Shaping a minibinder against a Spo0A homolog

A surface that mixes oily and charged side chains poses a double problem: a binder must cover the nonpolar groups without stranding the polar ones away from water. The site considered here, on a Stage 0 sporulation protein A homolog from Eubacteriales, is such a surface, with phenylalanines set among serines and charged residues on helices and loops. All structures are models, and the effect of each change on binding is computed rather than measured.

Target sequence: MYNVALIDNDIKCLEYMSRLLEGNEHITSLTCFQQRDGYLEELQKGNIHIAFIRLGSPGLHGFSLAKATRKVSPVTRIVFLASADSHAVIAFEERASGYLVLPVKQKRLDEVVENIMKRDLWRRGGLPE

Starting binder sequence: LNFYLRLARAGLSEEQIAAIFRVGAALYQAMVKSTKSEGGSEEDVDIIDFLDLFEDFVERVIRRKRRGDDLDLEAYLRRFRQ

Here is the predicted structure of the unmutated complex.
Amino acid sequence: MYNVALIDNDIKCLEYMSRLLEGNEHITSLTCFQQRDGYLEELQKGNIHIAFIRLGSPGLHGFSLAKATRKVSPVTRIVFLASADSHAVIAFEERASGYLVLPVKQKRLDEVVENIMKRDLWRRGGLPE
Amino acid sequence: LNFYLRLARAGLSEEQIAAIFRVGAALYQAMVKSTKSEGGSEEDVDIIDFLDLFEDFVERVIRRKRRGDDLDLEAYLRRFRQ
């Protein structure tokens, strides 16, 4: 299944989102980062399948971090977290795999992971959509 | 950071270049709106994110122009209004 990174400098959001992500059966590993450099160092190991990146968190520069992610690891799927849905248009322009508005419910998170899974199966010539 | 010259050198018209900067302005205003919804002010807009987003957009426009692809700048503006 999926090795997941969660990047947000708000510790309360990290704790909240960690519980939801640990509740998803398709996630085998979760690593949390409060800072860009720790995340980018781990990303270079090539083991991160999905990165959840917080938008609007000072010092993270979430869209720039997404750009750096695609440069280092083009196969890593990016899901943005934000407190407002107005970022959805911007996230779409960055070709994100998902966009979640805080507070996130388990059902919405599970739907985003499932959509990533469906697209991965579709690329292998699997299931019709 | 001379976006105007890069666009002109790629063969875009003055009208197209003006439309591209209008897209940049719409992007910036979308970022202002997002920042304010999270309790910030316009001063808190992440300029690093804005510049990277706008540069990526300019690069996409130049690539499409060089391929001879049609460029629908109004479609980009409509996306920011949603």
């Amino acid at each position: 299944m999926y090795n997941v990174a969660l990047i947000d400098n708000d510790i309360k959001c990290l704790e909240y989102m960690s519980r939801l992500l640990e509740g998803n059966e398709h996630i085998t590993s979760l690593t949390c980062f409060q800072q860009r450099d720790g995340y980018l160092e781990e990303l270079q190991k090539g083991n991160i399948h999905i990165a959840f990146i917080r938008l609007g968190s000072p010092g993270l520069h979430g869209f720039s971090l997404a750009k750096a992610t695609r440069k280092v690891s083009p196969v890593t799927r990016i899901v943005f977290l934000a407190s407002a849905d107005s970022h959805a248009v911007i996230a779409f322009e960055e070709r994100a795999s998902g966009y979640l508005v805080l507070p996130v419910k388990q059902k919405r998170l599970d739907e985003v992971v499932e959509n990533i899974m469906k697209r991965d199966l579709w690329r292998r010539g699997g299931l019709p959509e | 950071l001379n976006f105007y010259l890069r666009l002109a050198r790629a063969g875009l018209s003055e009208e197209q270049i003006a439309a591209i900067f209008r897209v940049g302005a719409a992007l910036y205003q979308a970022m202002v709106k997002s920042t304010k919804s999270e309790g910030g002010s316009e001063e808190d807009v992440d300029i690093i994110d804005f510049l990277d987003l706008f540069e990526d957009f300019v690069e996409r426009v130049i690539r499409r122009k060089r391929r001879g692809d049609d460029l629908d700048l109004e479609a980009y503006l409509r996306r920011f209004r949603q």

The binder is a helical protein of 82 residues. Each round alters the best design so far and is compared with it, and every changed position belongs to the binder.

Round 1. The first change is S to E at position 34, in helix 2, where the serine hydrogen-bonds to target S86. Predicted affinity falls. The variant has no reliable pose, so its contacts are unknown, but a long, charged side chain may fit poorly where a small hydroxyl sits.

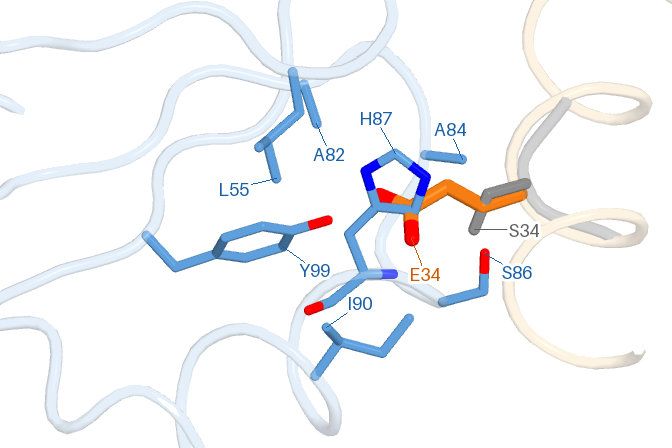
S to E at position 34, overlaid on the earlier pose near target S86 and H87, with the old side chain gray, the new one orange and target residues blue. Here and below, any dashes link polar atoms that lie close in one sampled model; some don't hold up in repeat predictions, and the text doesn't count them.

Round 2. S to E at position 34 returns, with D to G at 49 and F to Y at 80. Binder F80 has no steady contact, whereas D49, in helix 3, lies against target H61 and F63 and hydrogen-bonds to S64 and the backbone of G62, F63 and S64. The variant underperforms badly in silico. It cannot be placed with confidence, and losing the carboxylate that holds this backbone plausibly adds to the cost of E34.

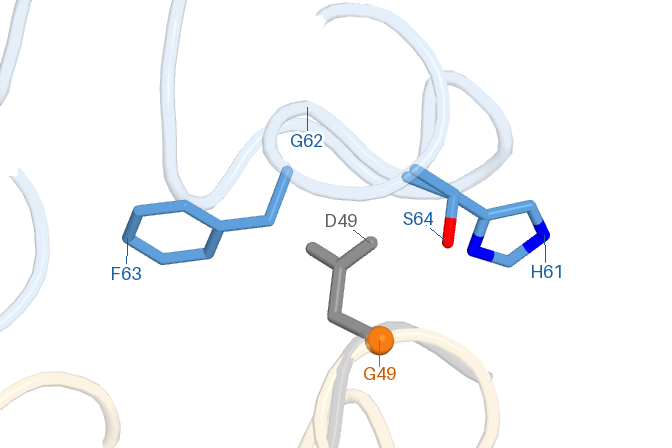
D to G at position 49, overlaid on the earlier pose beside target H61 to S64.

Round 3. L to V at position 27 is paired with R to N at 60. The leucine has no lasting contact, and the arginine only grazes target E93. The pair is predicted to be harmless, though no better, and is not kept. The binder sits differently, with V27 against target F92 and N60 against R95, so one arrangement may simply replace a comparable one.

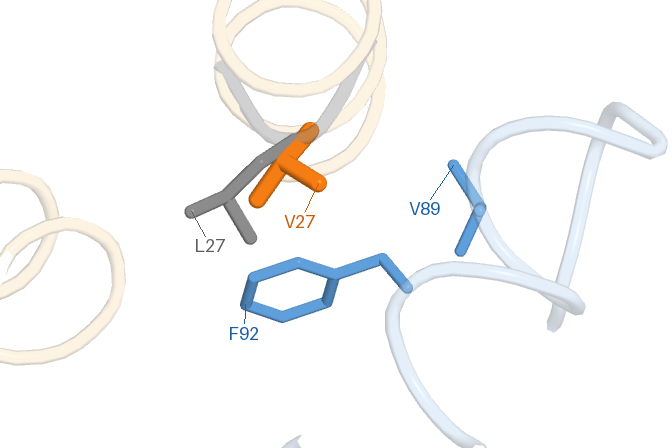
L to V at position 27 near target V89 and F92, with the old binder overlaid on the new pose.

Round 4. D to A at position 46 removes a loop side chain that touches and hydrogen-bonds to target H61, while D to E at 56 lengthens one that forms a salt bridge with target K67. Predicted affinity is much lower. No dependable pose emerges. Alanine cannot make the hydrogen bond, and glutamate may misplace the charge, but their shares cannot be separated.

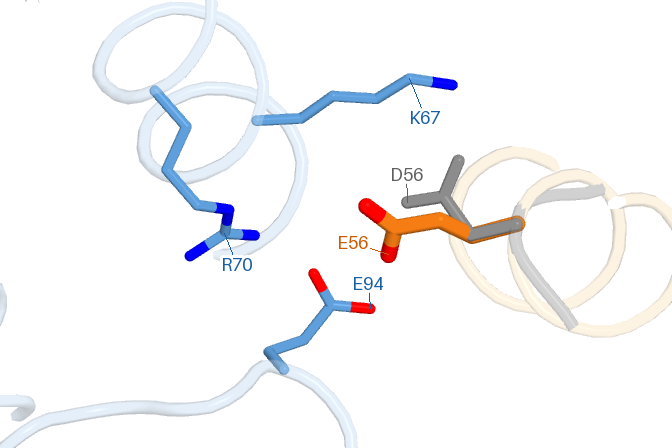
D to E at position 56, overlaid on the earlier pose near target K67, R70 and E94.

Round 5. This variant combines S to A at position 34, L to R at 53 and R to H at 60. The old residues respectively bond to target S86, rest on F63 and brush E93. The combination is expected to hurt severely. With the pose uncertain, one can only suspect the lost hydroxyl or the charge placed where leucine covers an aromatic ring.

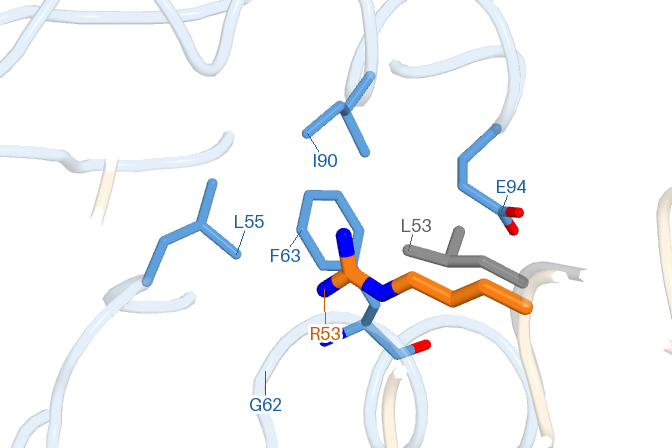
L to R at position 53, overlaid on the earlier pose near target F63, I90 and E94.

Round 6. L to A at position 5, in helix 1, accompanies A to D at 75, in helix 4. Neither original residue touches the target consistently. The variant underperforms in silico and lacks a trustworthy pose. The contacts do not explain this, although the binder's own fold may be disturbed.

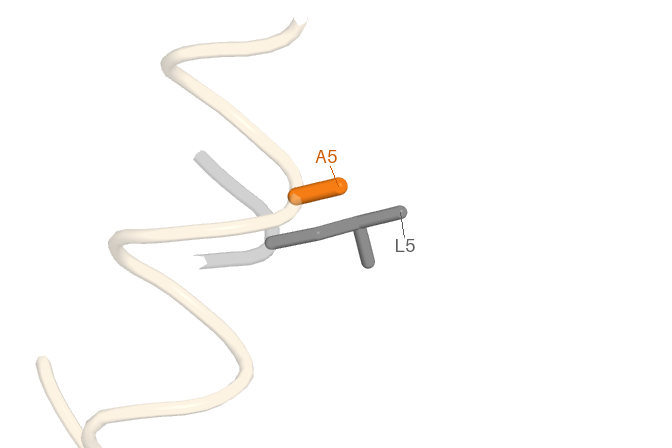
L to A at position 5, with no target residue close enough to draw.

Round 7. Two side chains grow, through D to E at position 49 and L to F at 53. The aspartate holds the target backbone from G62 to S64, and both residues touch target F63. Predicted affinity drops sharply. No convincing complex is obtained, which suggests that keeping charge and nonpolar character is not enough here, and that size matters at one or both positions.

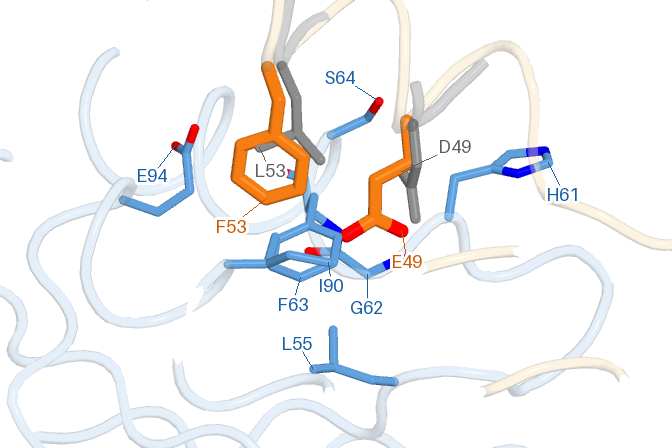
D to E at position 49 and L to F at 53, overlaid on the earlier pose near target H61 to S64.

Round 8. E to R at position 38 reverses the charge of a helix 2 residue that touches and hydrogen-bonds to target S83. The variant outperforms the starting binder in silico and becomes the best design so far. R38 lies against target G56 instead. That contact explains little, but a positive charge may suit a region that includes target D85.

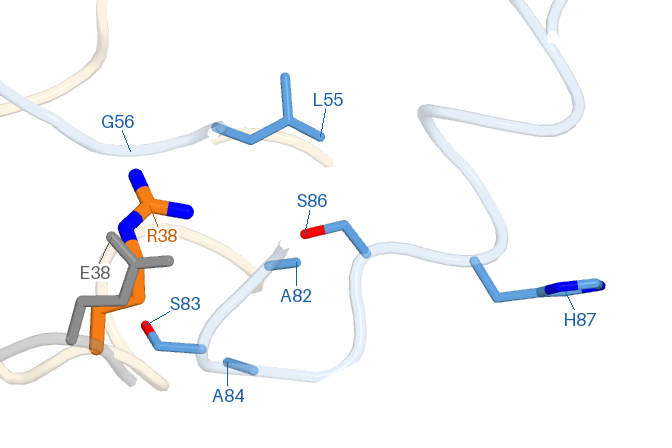
E to R at position 38, near target G56, S83 and S86.

Round 9. The changes are F to Y at position 50, D to A at 52 and F to L at 80. In the current model F50 has no steady contact, D52 hydrogen-bonds to target S64 and pairs with K67, and F80 rests on target A88 and F92. Predicted affinity rises greatly, and all three are carried forward. Y50 still makes no steady contact, A52 touches target S64, and L80 stays on F92. Binder Y76 gains contact with target E94, while binder I48 and D49 each lose a hydrogen bond to S64. Smaller side chains may let the helices seat better, but no single change can be credited.

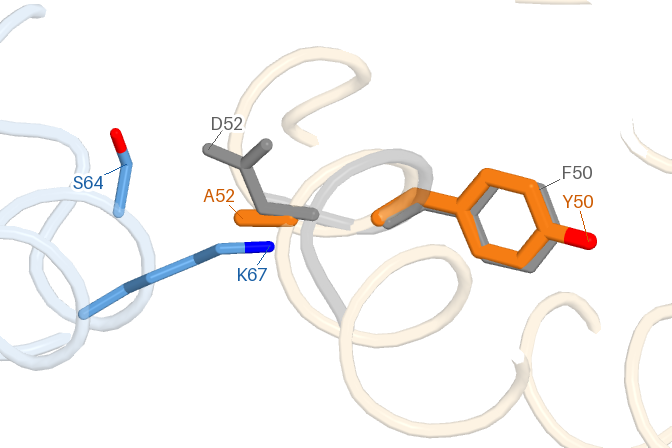
D to A at position 52 and F to Y at 50, with target S64 and K67.

Round 10. S to E at position 34 is tried on this newer design, in which the serine still hydrogen-bonds to target S86. The change is predicted to be very harmful. E34 touches S86 without the bond, and the pose shifts, with binder V23 and L27 leaving target F92 and binder M31 leaving V89. The larger residue appears to pry helix 2 off its nonpolar seat, consistent with round 1.

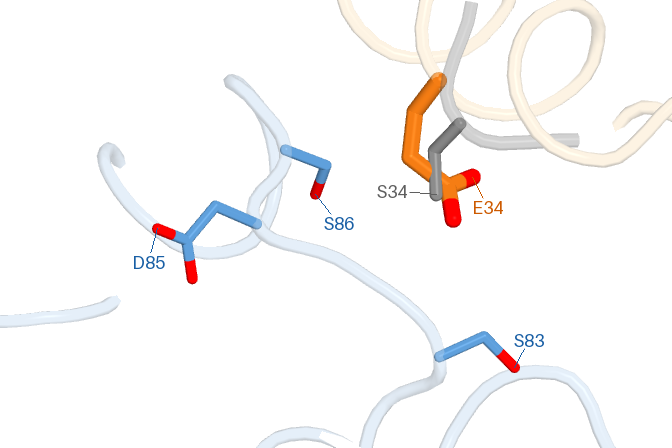
S to E at position 34, beside target S83, D85 and S86.

Round 11. V to M at position 23 joins D to S at 49 and L to N at 53. The valine touches target F92, the aspartate binds the G62 to S64 backbone, and the leucine contacts F63 and E93. Predicted affinity is far lower. The binder finds no well-defined position, perhaps because serine is a weak substitute for the carboxylate and asparagine a poor cover for the ring.

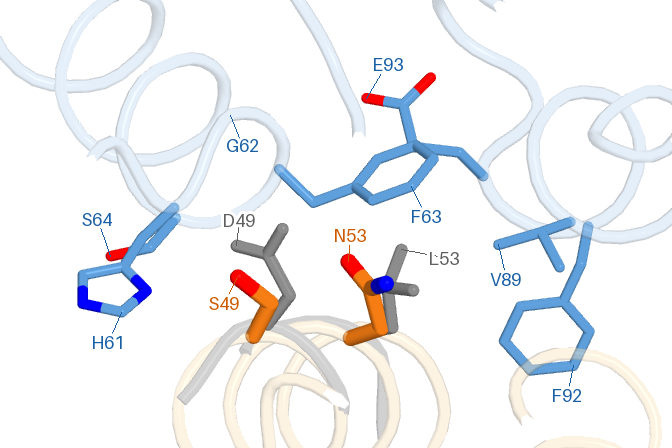
D to S at position 49 and L to N at 53, overlaid on the earlier pose near target H61 to S64 and E93.

Round 12. The changes are L to A at position 27, R to A at 38 and L to E at 53, whose old side chains meet target F92, G56, and F63 with E93, respectively. In silico, the variant underperforms by a wide margin. Its placement is unreliable. The alanines probably give up packing, and the glutamate would bring a like charge toward target E93.

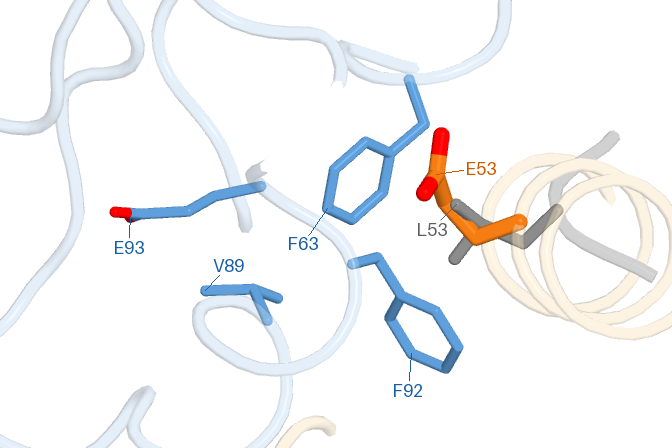
L to E at position 53, near target F63, V89, F92 and E93.

Round 13. E to D at position 74 shortens a helix 4 residue with no persistent target contact. Predicted affinity is essentially unchanged, and the change is not adopted. D74 also stays clear of the target, which probably explains the indifference.

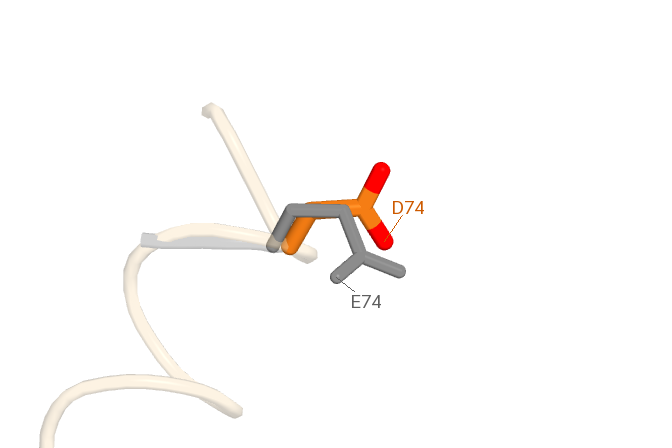
E to D at position 74, with no target residue close enough to draw.

Round 14. S to R at position 37 replaces a helix 2 serine that touches and hydrogen-bonds to target D85. The change is predicted to be neutral, and the serine stays. R37 bonds to the backbone of D85 without forming a salt bridge, apparently an even exchange.

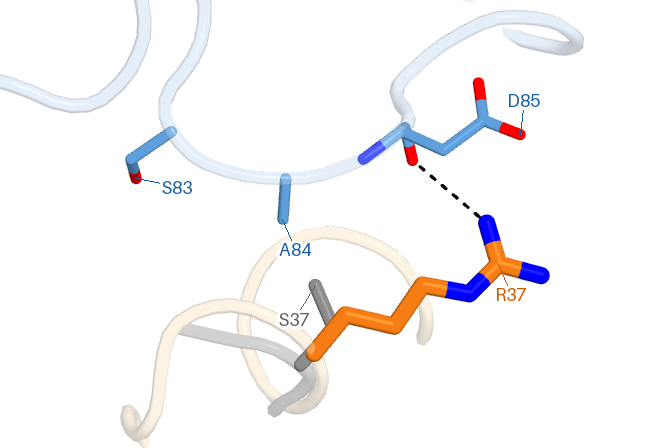
S to R at position 37, near target S83, A84 and D85.

Round 15. F to L at position 57 removes a helix 3 ring that lies against target F92. This is expected to hurt binding. L57 makes no steady contact, binder Y76 and L80 also lose F92, and binder R79 loses its salt bridge to target E94. Binder R60 gains contact with E94, but binder D56 approaches the like charge of target E93. The ring seems to organize the packing around F92.

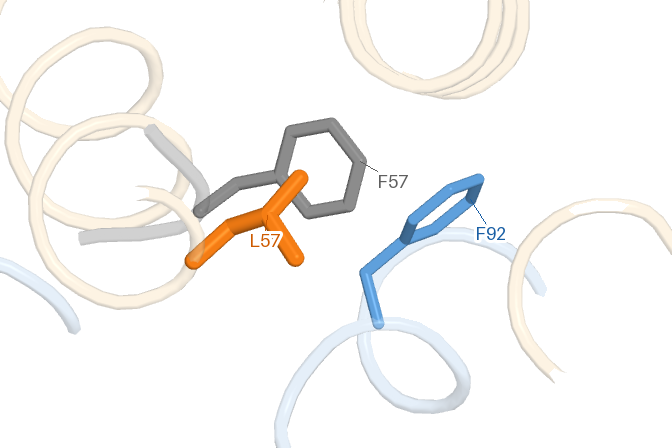
F to L at position 57, beside target F92.

Round 16. R to L at position 38 comes with Q to E at 82. The arginine lies on target G56, and the terminal glutamine has no steady contact. Predicted affinity falls steeply. L38 only skims target S83, A84 and H87, and E82 remains unengaged. The pose shifts, bringing binder S34 onto target H87 and binder L53 onto I90 and E94, but helix 2 loses its hold on V89 and F92. The missing arginine is the likelier cause, though it is not isolated.

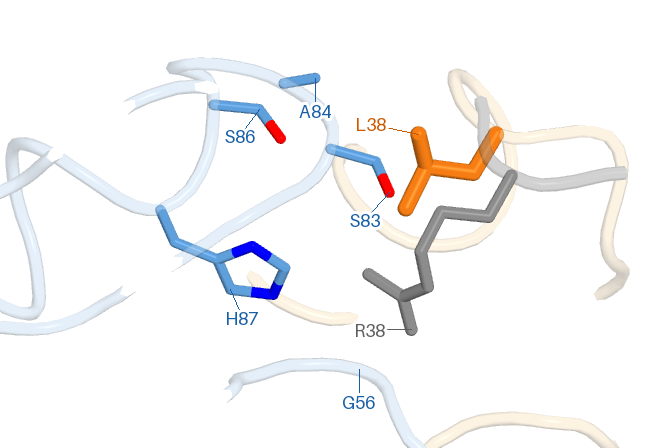
R to L at position 38, near target G56, S83, A84 and H87.

Round 17. This variant carries F to P at position 3, V to Q at 61 and Y to E at 76. Only the tyrosine engages the target steadily, touching F92 and E94 and hydrogen-bonding to the latter. Predicted affinity is lower. P3 and Q61 remain out of contact, while E76 sits near the like charge of target E94. Repulsion and lost aromatic packing are plausible causes, and proline may also disturb helix 1.

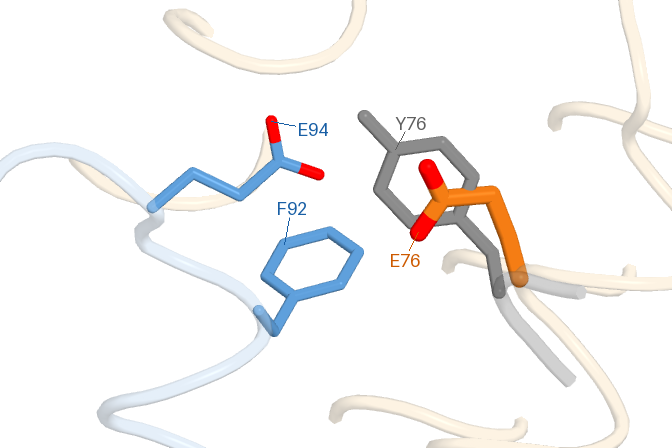
Y to E at position 76, beside target F92 and E94.

Round 18. S to D at position 37 is combined with R to L at 79. The serine hydrogen-bonds to target D85, and the arginine forms a salt bridge with target E94. The variant outperforms the best design so far in silico, and both changes are kept. L79 settles on target A91 and F92, while D37 touches D85 and binder R38 now reaches it too. Added nonpolar cover may outweigh the lost salt bridge, although neither change is tested alone.

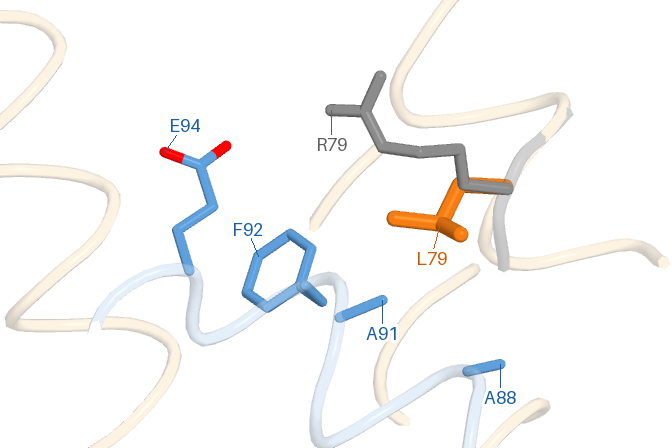
R to L at position 79, near target A88, A91, F92 and E94.

The round 18 design is the best overall, with a confidently modelled interface and a predicted affinity far above that of the start. It carries D37, R38, Y50, A52, L79 and L80.

Final binder sequence: LNFYLRLARAGLSEEQIAAIFRVGAALYQAMVKSTKDRGGSEEDVDIIDYLALFEDFVERVIRRKRRGDDLDLEAYLRLLRQ

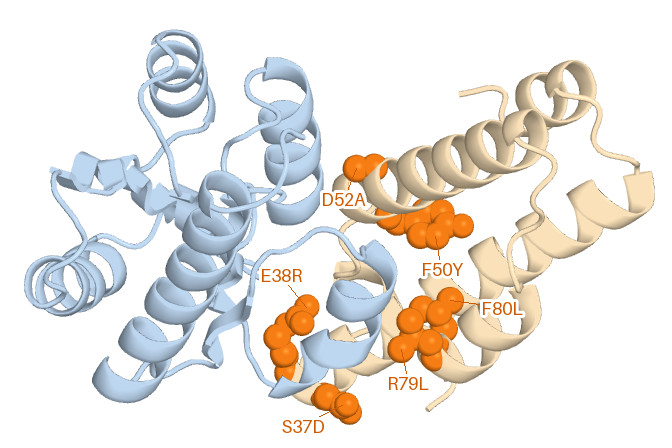
The final complex, with the target pale blue, the binder pale orange and side chains that differ from the start as orange spheres.

The predictions favor a binder that surrounds target F92 with nonpolar and aromatic side chains, here V23, L27, F57, Y76, L79 and L80, with binder M31 on target V89. At target H61 to S64, they favor aspartate at binder position 49 to hold the backbone, aspartate at 46 to bond to H61, and leucine at 53 to cover F63. Every variant altering these three is predicted to bind far more weakly, although each carries more than one change.

Near target D85, the models prefer a small serine at position 34 and arginine at 38, which ends in a salt bridge with D85, while position 37 is more tolerant. In the final model, binder D56 and E59 pair with target K67, and binder R60 with target E94. Not every charged pair seems necessary, since those at positions 52 and 79 give way to alanine and leucine in improved designs. The predictions argue against glutamate at 34, a smaller side chain at 57 and, less directly, bulkier or polar residues at 53 and acids facing target E93 or E94.